Substitutions in a helical minibinder against a Nonomuraea soli XRE family regulator

The target was a DNA-binding transcriptional regulator of the XRE family from Nonomuraea soli, possibly a single domain of the full protein.

Target sequence: MRTTTAPPARRPMVRLRTSQWDRIKRAHGYTTDEACAQKLQVARTTITRIKSGDVEPSQKFIAALLWHFQGARFEDLFEVVVSSNAAEPTR

The starting binder had 87 residues, with two helices joined by a loop.

Starting sequence: MKKEDTEKQIEEFAKALEEDFKKFEKLDEEYEKKIEKAEKNGGNGGPPAGFTLKYKQKMARRINRRIDKFRKKIEKEEKKEEKKEKK

Modelled complex:
């Protein structure tokens, strides 16, 4: 049964945990998103859009982040949304 | 490690993640179909309790293992290169 807007069922959706992002970048010596963007070699606007949820993090972004911030685990920085009938979707 | 080598290794890691995500996507599609069929047959619907948590844990575990293996492989190769350069 599809009672609401049908979610894309093609893959799990990944979202950046913005508060954890802010903590981990500071732990690694970065005070701004721009400094971190330069390290990751991505545009600052890409980070802004990922933080707002407008753009899903790419596999390359995930790989670069985990590689450069040693000690960070995937679940610390990202959350996964699956197409299950979880009782509590985001919010 | 050299900048170009680091970017190549990150790209290889990203490609491995892409393949993992395709596998997880297929499992998610199969599960969605099971939920849909159960709802049509008048069942309670919904996934088994804990499916979302177990799925998230499995995905995170696999990704963390890949980065751990990847870093260990690179450390090994760097030590071999360092040894040869001393000649």
């Amino acid at each position: 049964m599809r009672t609401t807007t049908a979610p894309p069922a093609r893959r799990p959706m990944v979202r950046l945990r913005t508060s954890q992002w802010d903590r981990i970048k500071r732990a690694h010596g970065y005070t701004t998103d721009e400094a971190c963007a330069q390290k990751l070699q991505v545009a600052r606007t890409t980070i802004t859009r990922i933080k707002s949820g407008d753009v899903e993090p790419s596999q390359k972004f995930i790989a670069a982040l985990l590689w450069h911030f040693q000690g960070a685990r995937f679940e610390d920085l990202f959350e996964v949304v699956v197409s299950s009938n979880a009782a509590e979707p985001t919010r | 490690m050299k900048k170009e080598d680091t970017e190549k290794q990150i790209e290889e890691f990203a490609k491995a993640l892409e393949e993992d995500f395709k596998k997880f996507e297929k499992l998610d599609e199969e599960y969605e179909k099971k939920i849909e069929k159960a709802e049509k047959n008048g069942g309670n619907g919904g996934p088994p309790a804990g499916f979302t948590l177990k799925y998230k844990q499995k995905m995170a575990r696999r990704i963390n293992r890949r980065i751990d293996k990847f870093r260990k492989k690179i450390e090994k190769e760097e030590k071999k290169e360092e040894k040869k350069e001393k000649k």

The site comprised a largely nonpolar helical surface of the target (I62, A63, L66, W67 and F74), bordered by Q59, K60, R73 and E75, and extended over V14, V80 and the loop residues R11, P12 and V82. All structures and binding effects described here were computed, and none was measured. Each design placed one substitution in the baseline, meaning the best binder up to that point. Substitutions always refer to the binder.

Design 1. N64T was predicted to destabilize the complex severely. In helix 2 of the binder, N64 had rested against target R73 and hydrogen-bonded to the backbone of target F74 and to E75. With threonine, no reliable binding arrangement emerged. Its shorter, branched side chain probably could not reproduce the bonds of the asparagine amide, and the starting binder remained the baseline.

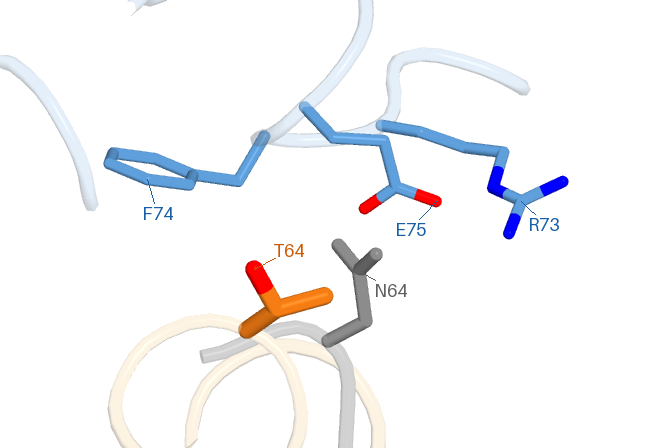
N64T beside target R73, F74 and E75, with the old side chain in gray, the new one in orange and target residues in blue. Here and below, any dashes link polar atoms that lie close in one sampled model; the description keeps to bonds found in a majority of the models.

Design 2. For the binder carrying E39S, predicted association was on par with the baseline. Neither glutamate nor serine at this helix 1 position made a persistent contact with the target, which plausibly explains why losing the charge mattered little here. E39 was retained.

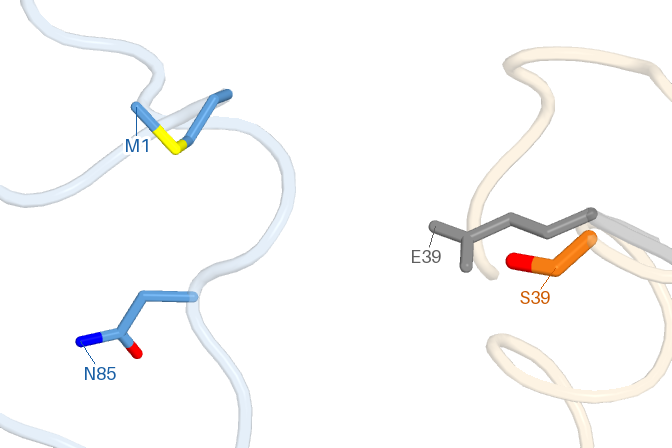
E39S with target M1 and N85.

Design 3. L17Y was computed to be negative for binding. The binder's L17, in helix 1, had nestled against target Q59, I62 and A63, whereas the tyrosine variant could not be placed with confidence. A rigid ring with a polar tip may have been too large for a space that suited leucine. The substitution was dropped.

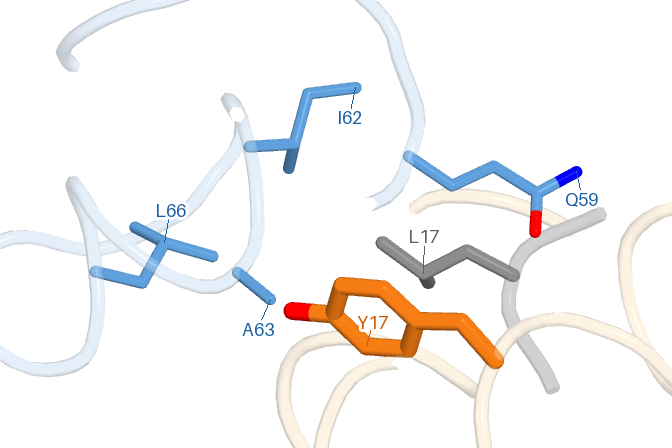
L17Y with target Q59, I62, A63 and L66.

Design 4. With F24L, modelled binding fell. F24 in helix 1 had leaned on target P12, a common pairing of an aromatic face with a proline ring. The leucine variant had no dependable bound structure, so the cause was uncertain, although the loss of the broad, flat ring was a reasonable suspect. F24 stayed.

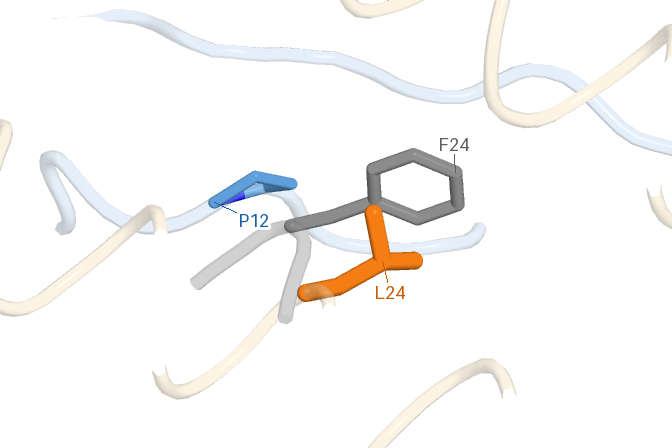
F24L with target P12.

Design 5. N64D appeared unfavorable to predicted binding, though less so than threonine had been. The contacts of N64 with target R73, F74 and E75 gave way to an uncertain placement. Aspartate keeps the shape of asparagine but lacks its hydrogen-bond donor, and it would bring a negative charge near target E75. Both results at this position suggested a need for the amide itself, and N64 was kept.

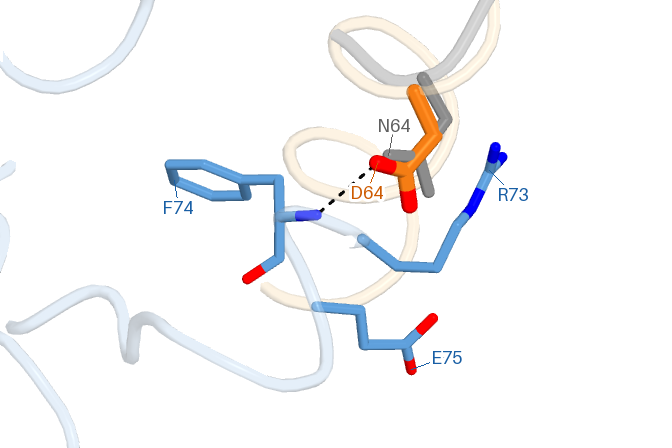
N64D with target R73, F74 and E75.

Design 6. In the F21V variant, the binder's predicted hold on the target was much weaker. From helix 1, F21 had reached target V14 and Q59, and no trustworthy complex was obtained with valine. The much smaller side chain probably left that space unfilled, and valine is also a poorer helix former. The baseline stood.

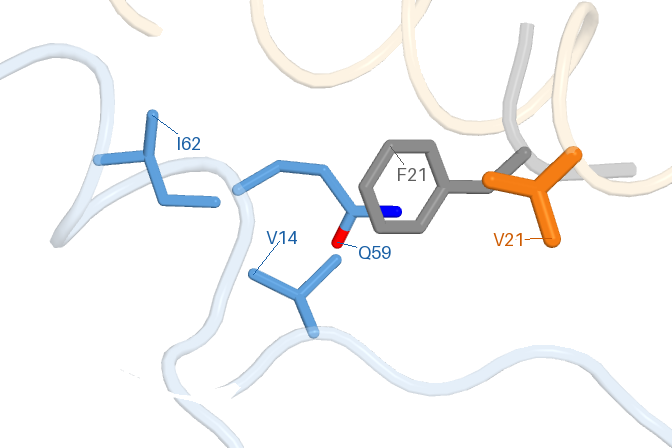
F21V with target V14, Q59 and I62.

Design 7. A14Q strongly destabilized the modelled complex. The binder's A14, in helix 1, had sat against target K60, and the glutamine variant's position on the target was left in doubt. An alanine in direct contact often marks a close approach between backbones, so the longer side chain may simply have lacked room. It was not adopted.

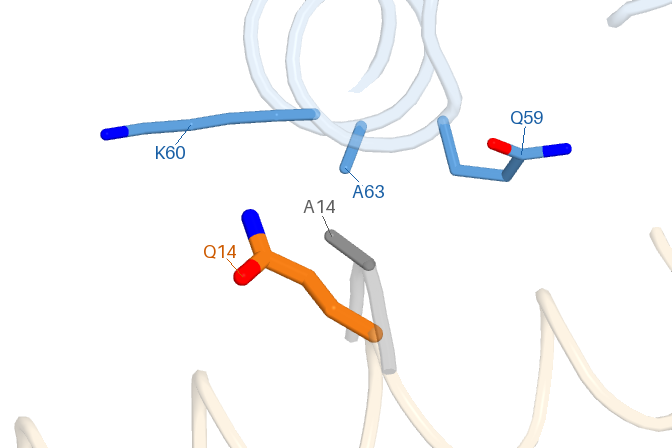
A14Q with target Q59, K60 and A63, the variant superimposed on the earlier design's pose.

Design 8. With P47Q, computed association was about equal to that of the baseline. P47 lay in the loop between the binder's helices and only grazed target S84, while glutamine found no lasting partner. This loop position seemed to contribute little to the interface, and proline was left in place.

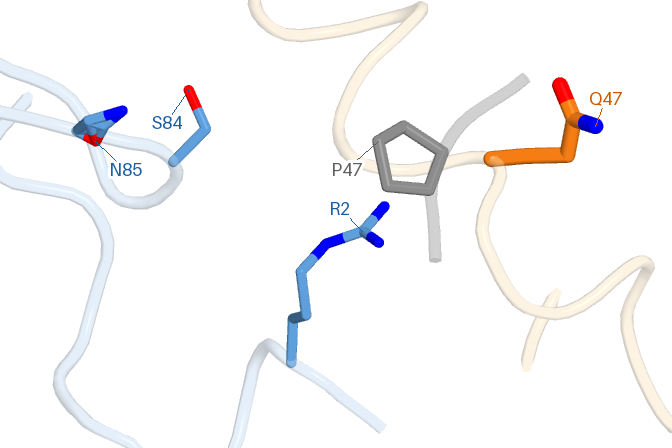
P47Q with target R2, S84 and N85.

Design 9. Q9Y was computed to be strongly positive for binding. Q9, early in helix 1, had made no consistent target contact, but tyrosine settled against target W67. Its ring offered a broad surface to the tryptophan, a likely source of the gain. Elsewhere, binder M1 also met target W67, binder E7 met target Q41 and binder Y55 met target V80, while binder F24 lost contact with target P12. The Q9Y binder became the baseline.

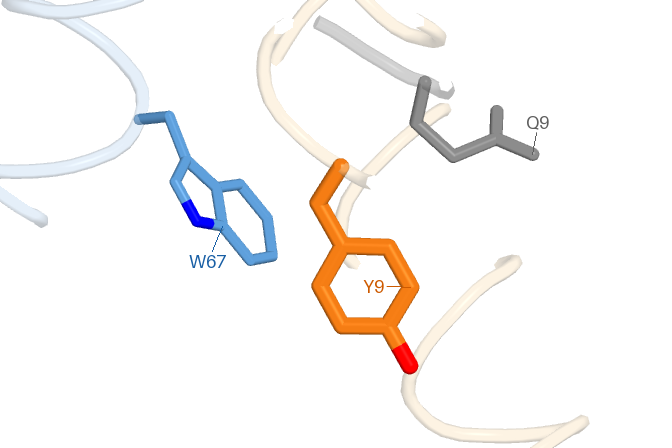
Q9Y with target W67.

Design 10. On adding K3E, predicted binding rose. Neither lysine nor glutamate at this position near the start of helix 1 touched the target consistently, so direct contacts did not explain the result. A negative charge can stabilize the beginning of a helix and might also complement this arginine- and lysine-rich target, but both ideas were conjecture. Q9Y+K3E became the baseline.

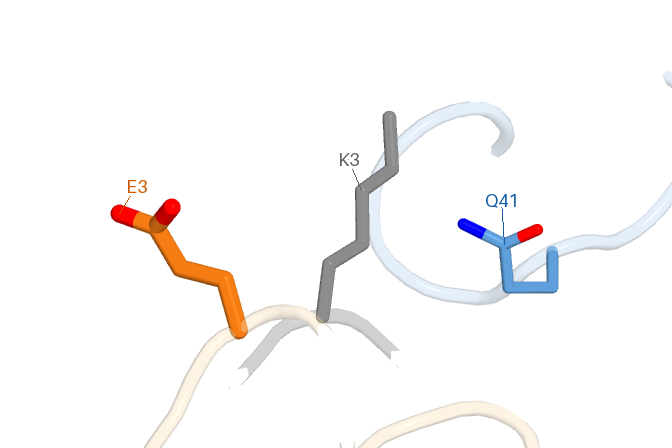
K3E with target Q41.

Design 11. F13I proved highly unfavorable to modelled binding. Both side chains contacted target A63 from helix 1, but with isoleucine the binder sat differently. Binder A14 traded its backbone hydrogen bond to target Q59 for a packing contact, and binder Y31 lost target R10 and P12. New contacts of binder L17 with target I62 and binder F21 with target V14 did not compensate. The phenylalanine ring may have helped set the position of the helix, and it was retained.

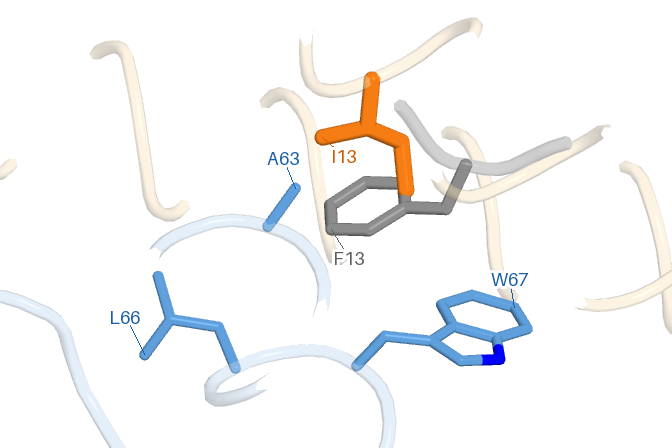
F13I with target A63, L66 and W67.

Design 12. When F24L was placed in the Q9Y+K3E baseline, the predicted hold was much weaker. Here F24 had no persistent target contact, whereas leucine reached target P12. Binder A14, L17 and F21 gained packing around target Q59 and I62, but binder M1 and Y9 both left target W67, and the A14 hydrogen bond to target Q59 disappeared. Since leucine fared poorly in both backgrounds, F24 perhaps supported the binder's own shape. It was kept again.

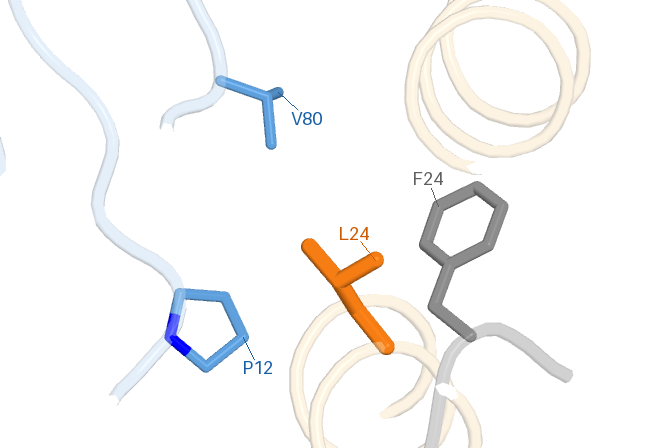
F24L with target P12 and V80, the earlier binder superimposed on the new pose.

Design 13. E32D was predicted to destabilize the complex greatly. E32 in helix 1 had only brushed target R10, while aspartate hydrogen-bonded to target S83 in a repositioned complex. Binder E7 gained a salt bridge to target K60, and binder L17 and F21 added packing, but the pairings of binder Y9, A14 and D28 with target W67, Q59 and R11, respectively, were lost. The local contacts did not explain so large an effect, though aspartate's lower helix propensity may have contributed. E32 remained.

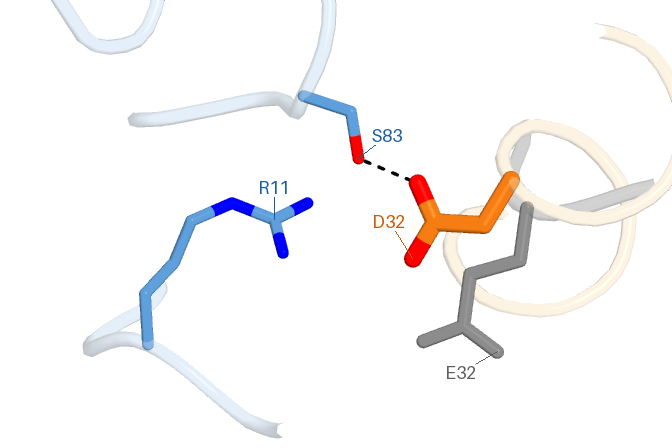
E32D with target R11 and S83, the earlier binder superimposed on the new pose.

Design 14. For A60S, predicted association roughly matched the baseline. Alanine and serine at this helix 2 position both made only glancing contact with target F74 and E75. The small added hydroxyl was apparently accommodated without finding a useful partner, and the substitution was not carried forward.

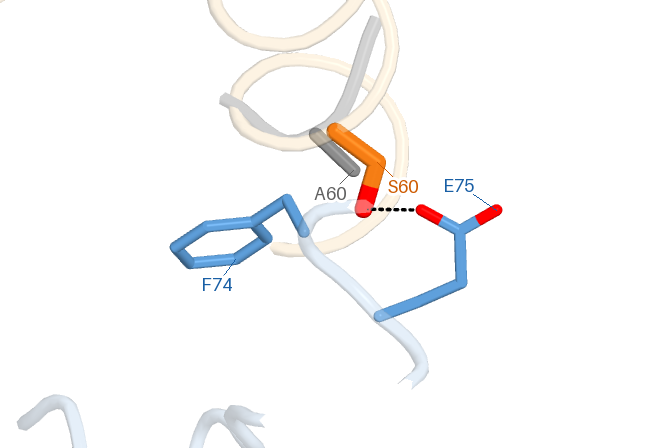
A60S with target F74 and E75.

Design 15. T6Q came out negative for computed binding. T6, early in helix 1, had lightly touched target K39 and W67. Glutamine formed a hydrogen bond to that tryptophan, but binder L17 lost contact with target Q59. An exposed hydrogen bond competes with water and may have been worth less than the packing it cost. T6 was kept.

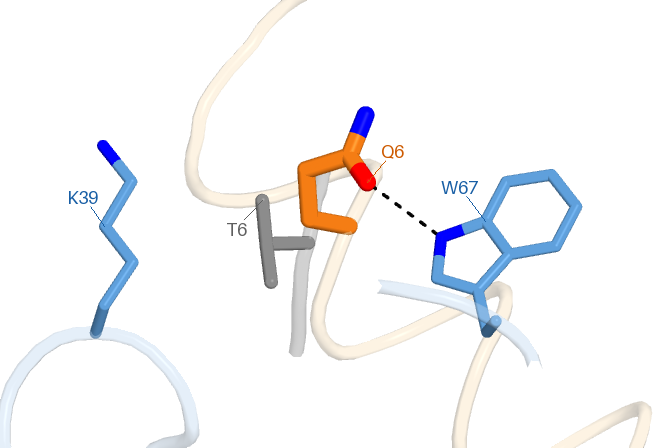
T6Q with target K39 and W67.

Design 16. With D28V, modelled binding dropped. D28 in helix 1 had lain against target R11, whereas valine contacted target R10 and the binder moved. Binder Y31 lost both arginines and binder A14 lost its hydrogen bond to target Q59, despite added packing by binder L17, E18 and F21. An acidic residue probably suited this positively charged loop better than a branched, nonpolar one. The baseline was unchanged.

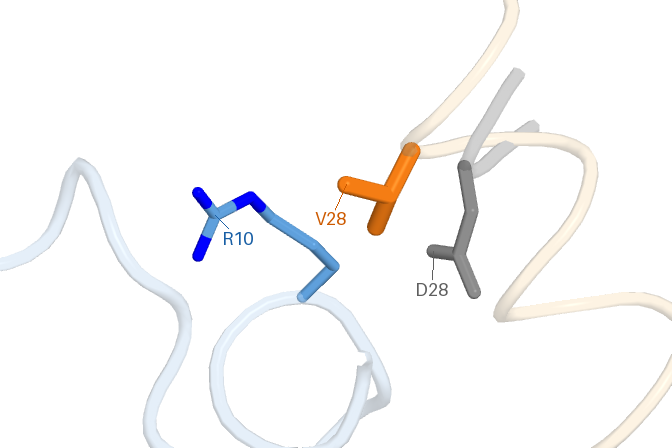
D28V with target R10, the earlier binder superimposed on the new pose.

Design 17. F21Y appeared very unfavorable to predicted binding. Tyrosine kept the contact of F21 with target Q59 and added target P12, but the binder was displaced. Binder Y9 lost target W67, binder L17 exchanged target A63 for I62, and the A14 hydrogen bond to target Q59 broke, with new packing by binder A14 and E25 failing to offset this. Together with F21V, the result suggested a space suited to a phenyl ring without an extra hydroxyl. F21 stayed.

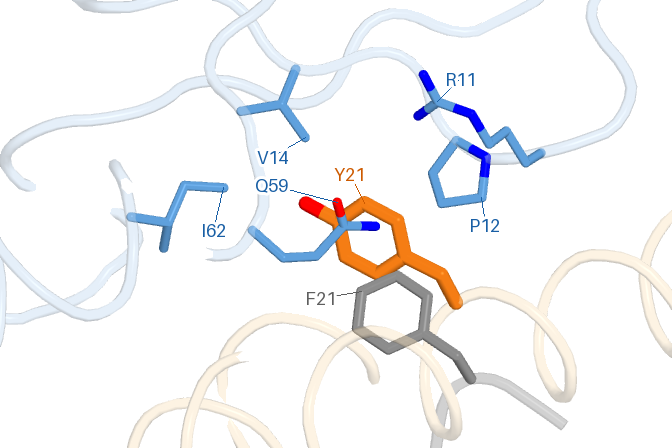
F21Y with target R11, P12, V14, Q59 and I62, the earlier binder superimposed on the new pose.

The best binder overall was design 10, carrying Q9Y+K3E. It was predicted to bind far better than the starting binder, and its interface was modelled with confidence.

Final sequence: MKEEDTEKYIEEFAKALEEDFKKFEKLDEEYEKKIEKAEKNGGNGGPPAGFTLKYKQKMARRINRRIDKFRKKIEKEEKKEEKKEKK

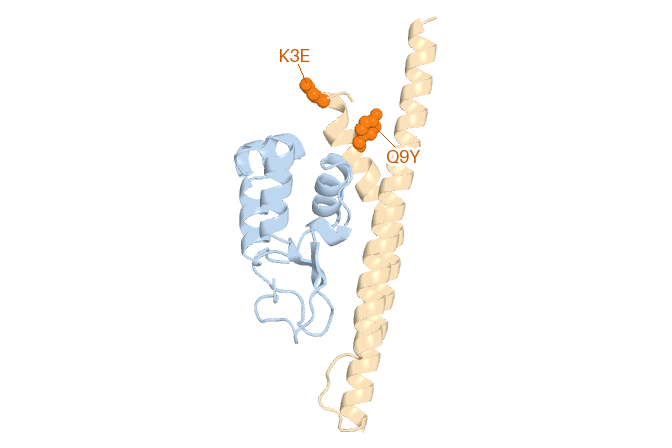
The final complex, with the target in pale blue, the binder in pale orange and side chains that differ from the start as orange spheres.

The predictions favored a binder that surrounded target W67 with nonpolar surface, supplied by Y9, I10, I67, F70 and I74. Along helix 1, they favored phenylalanine at 13 and 21, a small residue at 14 and leucine at 17, facing the target around Q59 and A63. Phenylalanine at 24 and glutamate at 3 were preferred even without lasting target contacts.

On helix 2, the predictions favored the amide of N64 against target F74 and E75. Beside it, binder D68 paired with target R73, binder R71 bonded to the target backbone, and binder Y55, M59 and I63 covered target P12, V80, V14 and F74, although these binder positions were never varied. Near target R10 and R11, aspartate at 28 and glutamate at 32 were preferred, alongside Y31. Positions 47 and 60 tolerated the substitutions tried. So did 39, but only the starting binder was tested there, and E39 formed a salt bridge with target R10 in the final complex.

The predictions argued against enlarging binder residues 14 or 17, replacing the phenylalanines at 13, 21 or 24, or removing the amide at 64. They also argued against accepting a new local contact at the cost of Y9 leaving target W67 or A14 losing its backbone hydrogen bond to target Q59.